Side-chain substitutions in an antibody Fv directed at a TusA family sulfurtransferase

A surface that mixes nonpolar side chains, charged groups and exposed backbone poses a chemical problem: a binder must cover the first without depriving the others of polar partners. The site studied here, on a sulfurtransferase TusA family protein from an Oceanospirillaceae bacterium, was such a surface, formed mainly by helices and a neighbouring strand. All structures and binding outcomes were predictions from modeled interfaces, and none was measured.

The target sequence was: MWALIYSRFLCVKTDTTAKTNIDTATAQESWQLLLDAQGLQCPLPLLKAKRAISQLAQKDCLKVLATDSGSQGDFAAWTRLAGHHLHQSQCIDGVYHYLIEKA

The starting Fv was: VH: EVQLVESGGGLVQPGGSLRLSCVASGFTFSDDSMNWVRQAPGKGLEWLSYISDSGSVIYYADSVKGRFTISRDNAKNSMYLQMNSLRAEDTAVYYCVRLFLDFSDDGTAKISASWGQGTLVTVSS VL: DIVMTQSPLSLPVTPGEPASISCRSSQSLLKNNVNFLDWYLQKPGQSPQLLIYLASDRASGVPDRFSGSGSGTDFTLKISRVEAEDVGVYYCMQTRDTYTFGQGTRLEIK

Structure prediction before any mutation:
């Protein structure tokens, strides 16, 4: 019980060799647009992501980086309501990574 | 003062068709996803269909897939449910449902819902 | 085809006491560290209202005596102190793969 709650909010630390998830498209996933929303407080990462994804074509992916932990709930709620596919939601070294496919 | 007003319900014979409308006011309709949910008399809730804010994403429950078609006209603040090949088990009150992000004073986003009053569809010979 | 099962189906409660309603899904509702489970209340003669979304987040305007918990396939709605206005039918709804309501739990004052 406690481990599930704890793991939901746990940020995973990785070494610098994992920065391919930040600096370049990963070998398995790619995006057409990167939104760097680090340092922004909720709801700003969400509001900027909504604006950014409106510029994309259907099936294009938006990559979002955020540091406010509240962004996890915001992006889950938003993508459900908009029908977008949230392919990735993970935290690495205090940075939340989201990969969102425009529906 | 958000309002969702359903219309188009009535009595129809099995195999018939009806078109339900939901007219929205008091919010920016084009920003929100919309749903149809029904409740048969004395029974529980059944989700039927979802349509995204732009209309580009549509889902149906298996019970209505192929018979019902959801659509929206954002210029008219309206959502529709075209119901074909109606059956007795489609007898229910039909609700249009808005789900939206509501921002609190502290800047957090929360999900909220608005429901219409419902329109009754009776399928009987 | 995610089946949602609620228990109990009827829940008589003395005012001022806690209540607990269980909801179980046939498949895990956990995706990307988020549980896609909502709770609704339908009061007598009214349209339903959203109480909890994403298993544990309260919808706007919902009092803090309502709380949701659980993960994966097992979820619980708790009312810390039942009031007379809380009577009605409670539904869980999965939102992971399309949407599906549970069969409902009728909460009554005894």
């Amino acid at each position: 019980m406690w481990a599930l709650i704890y793991s939901r909010f746990l940020c995973v630390k990785t070494d610098t060799t994992a920065k391919t998830n930040i600096d370049t498209a990963t070998a398995q996933e790619s995006w057409q647009l990167l939104l760097d929303a680090q340092g922004l407080q909720c709801p700003l990462p969400l509001l900027k992501a909504k604006r950014a994804i409106s510029q994309l074509a259907q099936k294009d992916c938006l990559k979002v980086l955020a540091t406010d932990s509240g962004s996890q709930g915001d992006f889950a709620a938003w993508t459900r309501l908009a029908g977008h596919h949230l392919h990735q939601s993970q935290c690495i070294d205090g940075v939340y990574h989201y990969l969102i496919e425009k529906a | 003062e958000v309002q969702l007003v359903e219309s188009g319900g009535g009595l129809v014979q099995p195999g018939g068709s009806l078109r339900l409308s939901c007219v929205a006011s008091g919010f920016t309709f084009s920003d929100d996803s919309m749903n149809w949910v029904r409740q048969a008399p004395g029974k529980g809730l059944e989700w039927l269909s979802y349509i995204s804010d732009s209309g580009s994403v549509i889902y149906y429950a298996d019970s209505v897939k192929g018979r019902f078609t959801i659509s929206r006209d954002n210029a008219k603040n309206s959502m529709y449910l075209q119901m074909n090949s109606l059956r007795a088990e489609d007898t229910a009150v039909y609700y249009c449902v808005r789900l939206f992000l509501d921002f609190s004073d502290d800047g957090t986003a929360k999900i909220s819902a608005s429901w219409g009053q419902g329109t009754l569809v009776t399928v009987s010979s | 085809d995610i089946v949602m099962t609620q228990s109990p189906l009827s829940l008589p409660v003395t005012p001022g006491e806690p209540a607990s309603i269980s909801c179980r899904s046939s498949q895990s509702l956990l995706k990307n560290n988020v549980n896609f489970l909502d709770w609704y209340l339908q009061k007598p003669g009214q349209s339903p209202q959203l109480l909890i979304y994403l298993a544990s987040d309260r919808a706007s305007g919902v009092p803090d005596r309502f709380s949701g918990s659980g993960s994966g396939t097992d979820f619980t709605l708790k009312i810390s102190r039942v009031e007379a206005e809380d009577v009605g039918v409670y539904y869980c709804m999965q939102t992971r793969d399309t949407y599906t309501f549970g069969q409902g739990t009728r909460l009554e004052i005894k």

Binder residues are marked HC (heavy chain) or LC (light chain) and numbered sequentially along each chain, not by an antibody scheme. Unmarked residues belong to the target. Each round was compared with the baseline, the best design up to that point.

The first round changed LC phenylalanine 36 to glutamate, and modeling suggested that the binder retained its affinity. The CDR-L1 ring had only grazed Ala76 and Arg80. The glutamate grazed Arg80 without forming a salt bridge, while LC Asn33 gained a hydrogen bond to the Ser89 backbone. The position seemed to contribute little, and the phenylalanine was kept.

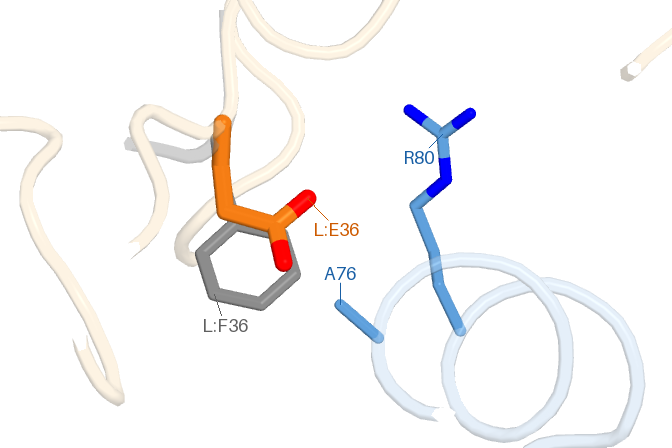
LC phenylalanine 36 to glutamate with target Ala76 and Arg80, showing the old side chain in gray, the new in orange and the target's residues in blue. Only one of the repeated predictions is pictured each time, with dashes for its possible hydrogen bonds; the discussion ignores those that don't recur across predictions.

With LC aspartate 38 to isoleucine, the variant was predicted to be a far worse binder than the baseline. The CDR-L1 aspartate had formed a salt bridge with the helical Arg80, which a hydrocarbon side chain cannot do. The variant could not be placed reliably on the target, so the lost charge pair was an inferred cause.

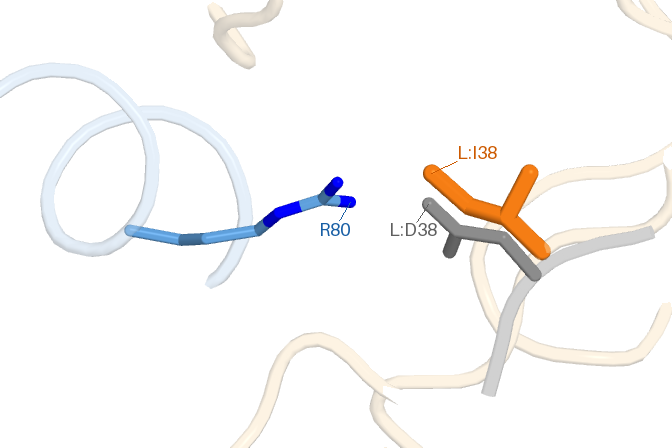
LC aspartate 38 to isoleucine, laid onto the earlier design's pose, with target Arg80.

The third round paired HC phenylalanine 100 to isoleucine with HC leucine 101 to alanine, and predicted binding fell far below the baseline. In CDR-H3, the leucine had rested against Trp78 and Leu81, whereas the phenylalanine only brushed Leu81. No dependable complex emerged. Lost nonpolar contact was a plausible cause, but neither substitution was tested alone.

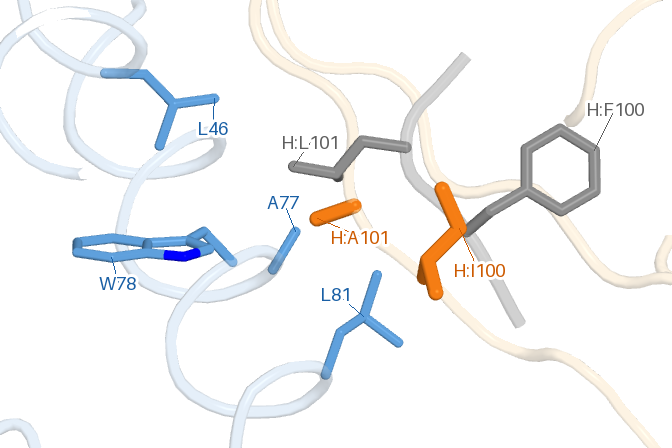
HC leucine 101 to alanine and HC phenylalanine 100 to isoleucine, laid onto the earlier design's pose, with target Leu46, Ala77, Trp78 and Leu81.

Taken together, HC isoleucine 111 to alanine and LC lysine 31 to proline were expected to make binding much weaker. The isoleucine had covered Ala77 and Leu81, and the lysine had lain at the margin of Leu86. The variant's placement was uncertain. Alanine may have left the helix poorly covered, proline may have distorted CDR-L1, or both.

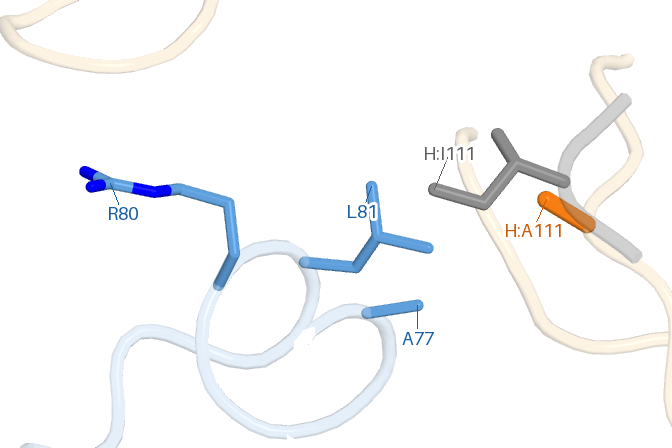
HC isoleucine 111 to alanine with target Ala77, Arg80 and Leu81.

Next, HC glycine 107 to phenylalanine with LC threonine 95 to glutamate made for a far worse binder in the model. The glycine had skimmed Cys42 and Pro43, and the CDR-L3 threonine had lain against Arg80. Although glutamate might seem a natural partner for arginine, no trustworthy arrangement was found, and this round could not apportion the loss.

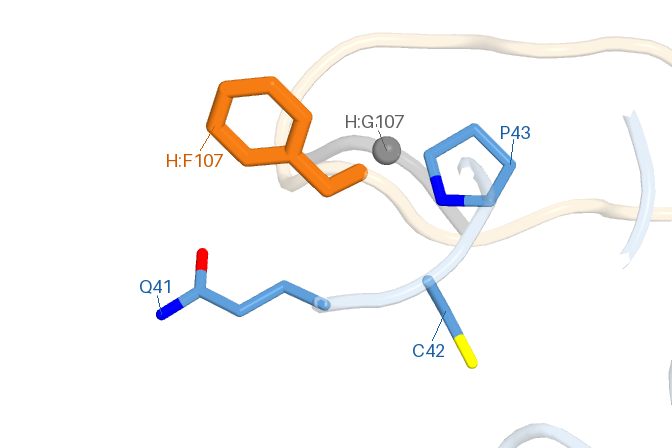
HC glycine 107 to phenylalanine with target Gln41, Cys42 and Pro43.

LC tyrosine 99 to histidine was predicted to be an affinity-neutral substitution. Both polar rings touched Arg80 only lightly, which may explain their equivalence. New contacts of HC Leu101 with Ala77 and LC Leu54 with Ala76 brought no evident benefit, and the tyrosine stayed.

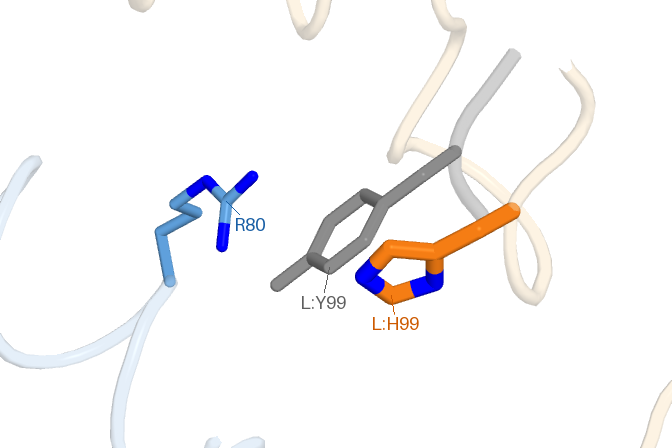
LC tyrosine 99 to histidine with target Arg80.

Modeling suggested that, upon HC serine 33 to isoleucine and LC asparagine 32 to threonine, the binder lost affinity. The serine had hydrogen bonded to the Leu81 backbone, and the asparagine to the Leu86 backbone while also contacting Ser89. Isoleucine lacks a hydroxyl and threonine has a shorter reach than asparagine, so either bond may have failed, but the complex was too uncertain to tell.

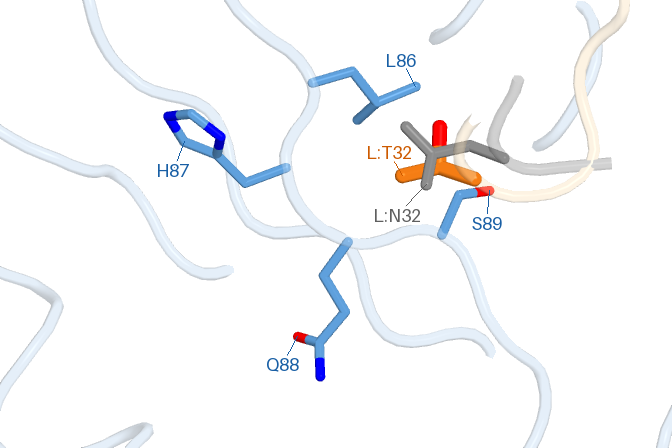
LC asparagine 32 to threonine with target Leu86, His87, Gln88 and Ser89.

The HC serine 52 to asparagine variant was predicted to be a better binder, and it became the baseline. The CDR-H2 serine had just reached Ala82, and the longer amide also brushed Ala103. Asparagine could suit the exposed backbone at this helix end, although such faint contacts did not account for the gain.

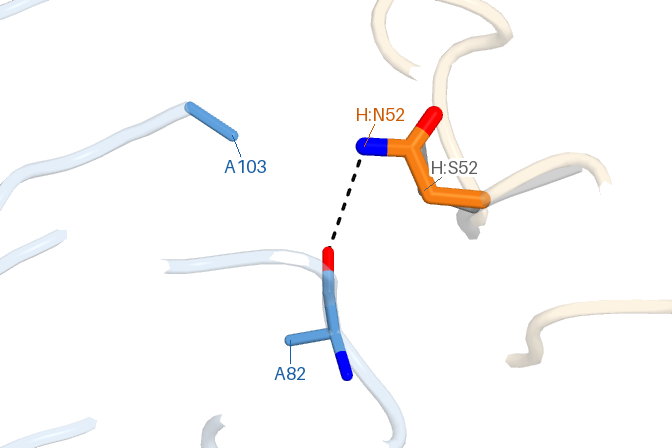
HC serine 52 to asparagine with target Ala82 and Ala103.

When HC glycine 107 to phenylalanine was tried alone, modeled binding paralleled the baseline, and the glycine was retained. Both residues merely skirted Pro43. Tolerance of the large ring pointed to LC threonine 95 to glutamate as the likelier cause of the fifth round's loss, though the baseline had since changed.

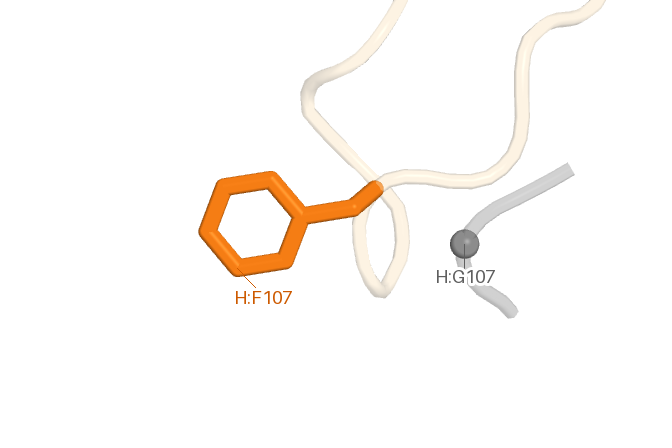
HC glycine 107 to phenylalanine, with no target residue close enough to be drawn.

Taken alone, HC serine 33 to histidine was expected to bind less tightly than the baseline. The ring lay against Leu81 and Ala82 but gave up the serine's backbone hydrogen bond. HC Tyr50 also lost its bond to Gly83, and CDR-L1 lost contacts with Ala76 and Ser89. New CDR-H3 contacts with Asp74 and Ala77 did not compensate. As with the earlier isoleucine, the result was consistent with a preference for a small hydrogen bond donor here.

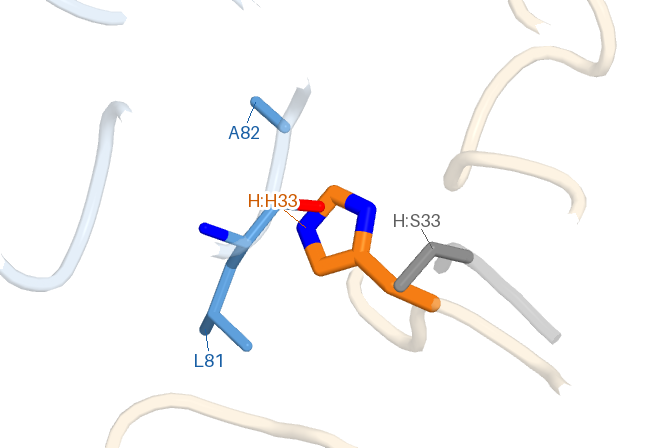
HC serine 33 to histidine with target Leu81 and Ala82.

LC tyrosine 99 to arginine made for a worse predicted binder. In this baseline the tyrosine hydrogen bonded to Arg80, whereas the arginine made only glancing contact. Since the largely neutral histidine had been tolerated, repulsion between like charges was a likelier explanation than the missing hydroxyl alone.

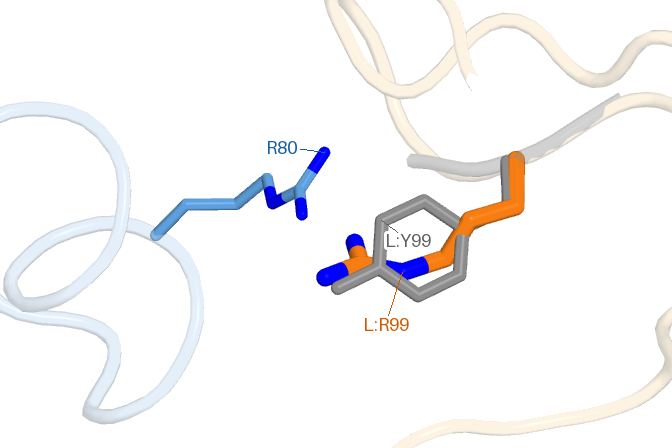
LC tyrosine 99 to arginine with target Arg80.

LC aspartate 57 to lysine was computed to enhance affinity and was carried forward. The CDR-L2 aspartate had made no persistent contact, and the lysine just reached Gly73. Reversing the charge near the acidic Asp74 may have helped, but no salt bridge appeared, and the contacts left the gain unexplained.

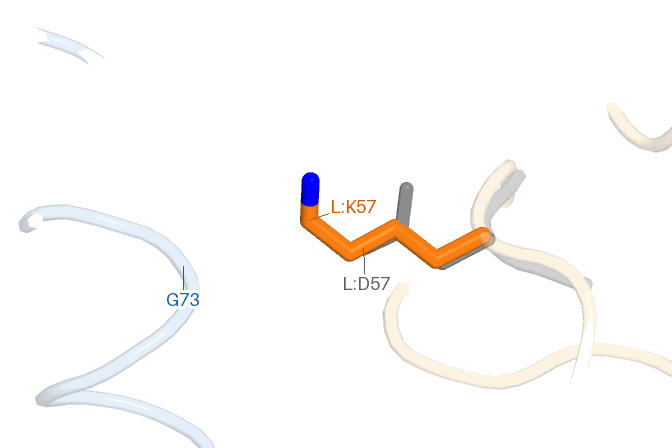
LC aspartate 57 to lysine with target Gly73.

Modeling suggested that, upon LC aspartate 38 to tryptophan, the binder lost much of its affinity. The indole settled against Leu81, but the salt bridge with Arg80 disappeared, as did the side-chain contacts of LC Thr95 and LC Tyr99 with that residue. The backbones of LC Thr95 and LC Thr98 hydrogen bonded to Arg80 instead, and HC Leu101 reached Leu46. These additions were apparently a poor substitute for a countercharge.

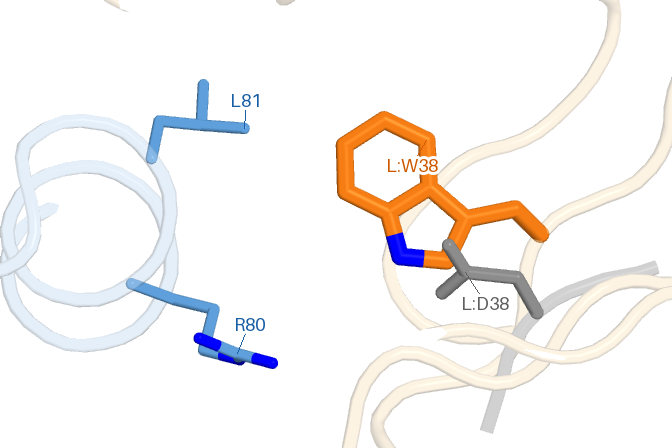
LC aspartate 38 to tryptophan with target Arg80 and Leu81.

The LC aspartate 38 to tyrosine variant was predicted to be a worse binder than the baseline, by a smaller margin than the tryptophan. Its ring only grazed Leu81. The same rearrangement occurred around Arg80, and HC Ser56 gained a bond to the Ala103 backbone. Every replacement of this aspartate had removed the negative charge and lowered predicted affinity, which implicated the salt bridge.

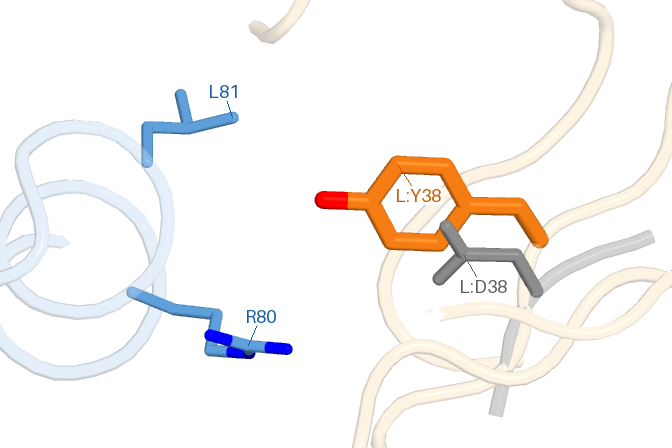
LC aspartate 38 to tyrosine with target Arg80 and Leu81.

With HC isoleucine 111 to leucine and LC asparagine 32 to histidine, predicted binding outperformed the baseline, and both were adopted. The leucine kept contact with Leu81 but released Ala77. The histidine preserved the bond to the Leu86 backbone and the contacts with Leu86 and Ser89. Elsewhere, HC Asn52 gained a bond to the Ala82 backbone and HC Val57 drew away from Ala103. Both substitutions conserved the local chemistry and may have refined the fit, but neither could be credited individually.

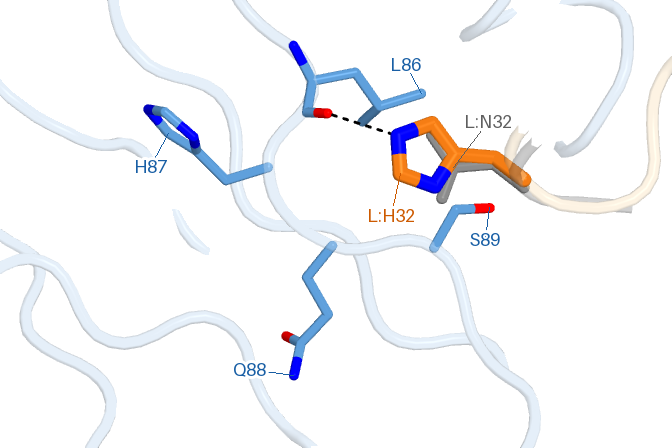
LC asparagine 32 to histidine with target Leu86, His87, Gln88 and Ser89.

The HC leucine 99 to tyrosine variant was expected to bind about as tightly as the baseline. Either side chain covered Leu81, suggesting that nonpolar surface mattered more here than exact shape. LC Val34 lost its contact with Ala76, and the leucine was kept.

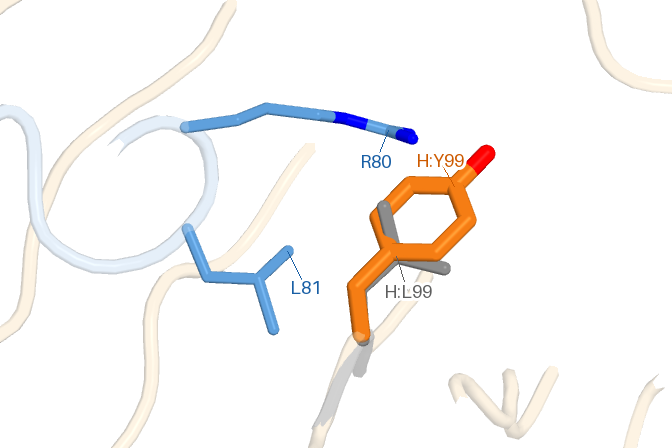
HC leucine 99 to tyrosine with target Arg80 and Leu81.

HC valine 57 to isoleucine with LC methionine 93 to glutamate left predicted binding essentially unchanged, and neither was adopted. The valine had skimmed Gly83 and Ala103, while the isoleucine sat firmly against Ala103. The glutamate lost the methionine's faint contact with Arg80, and HC Asn52 lost its bond to Ala82. Small gains and losses may have cancelled.

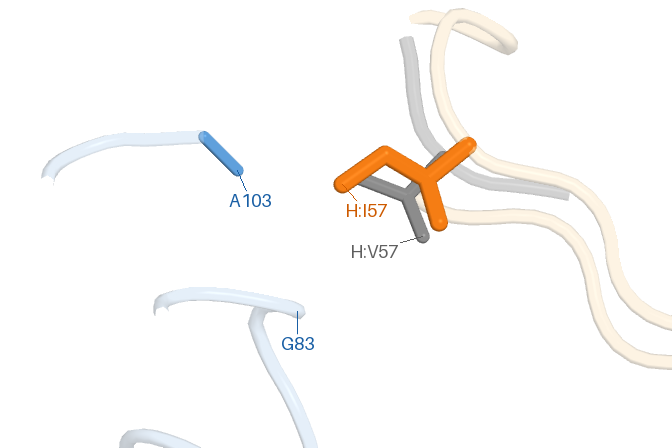
HC valine 57 to isoleucine and LC methionine 93 to glutamate with target Gly83 and Ala103.

The best design was therefore that of the fifteenth round, carrying HC serine 52 to asparagine, HC isoleucine 111 to leucine, LC asparagine 32 to histidine and LC aspartate 57 to lysine. Its interface was modeled with confidence, and it was predicted to bind far better than the starting Fv.

Its sequence was: VH: EVQLVESGGGLVQPGGSLRLSCVASGFTFSDDSMNWVRQAPGKGLEWLSYINDSGSVIYYADSVKGRFTISRDNAKNSMYLQMNSLRAEDTAVYYCVRLFLDFSDDGTAKLSASWGQGTLVTVSS VL: DIVMTQSPLSLPVTPGEPASISCRSSQSLLKHNVNFLDWYLQKPGQSPQLLIYLASKRASGVPDRFSGSGSGTDFTLKISRVEAEDVGVYYCMQTRDTYTFGQGTRLEIK

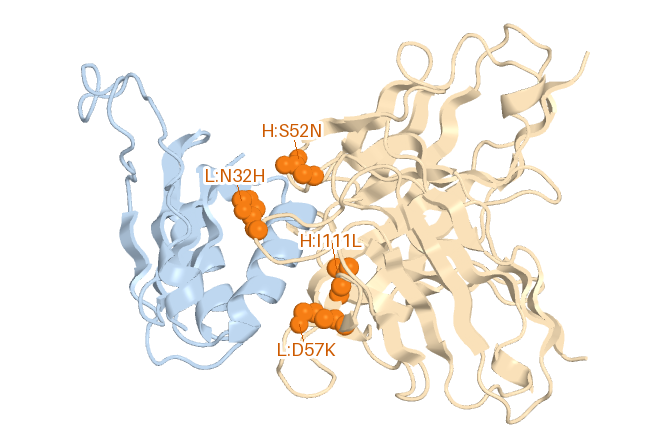
The whole final complex, with the target in pale blue, the binder in pale orange and the side chains that differ from the start as orange spheres.

Overall, the predictions favored a binder organized around Arg80 and Leu81. Arg80 called for an aspartate at LC 38, supported by a threonine at LC 95 and a neutral polar ring at LC 99. Leu81 and Trp78 suited substantial nonpolar side chains at HC 99, 101 and 111, while HC Phe103, which was never varied, covered Pro43, Leu46 and Leu47. The target backbone from Leu81 to Gly83 and at Leu86 was met by hydrogen bonding side chains: HC Ser33, HC Tyr50, HC Asn52 and LC His32. At the periphery, lysine was favored over aspartate at LC 57. The predictions argued against replacing the LC 38 charge with nonpolar or aromatic bulk, placing a positive charge at LC 99, or enlarging HC 33. Less certainly, because the evidence came from paired substitutions, they disfavored alanine at HC 101 or 111 and glutamate at LC 95. Additional acids near Arg80 brought no predicted gain.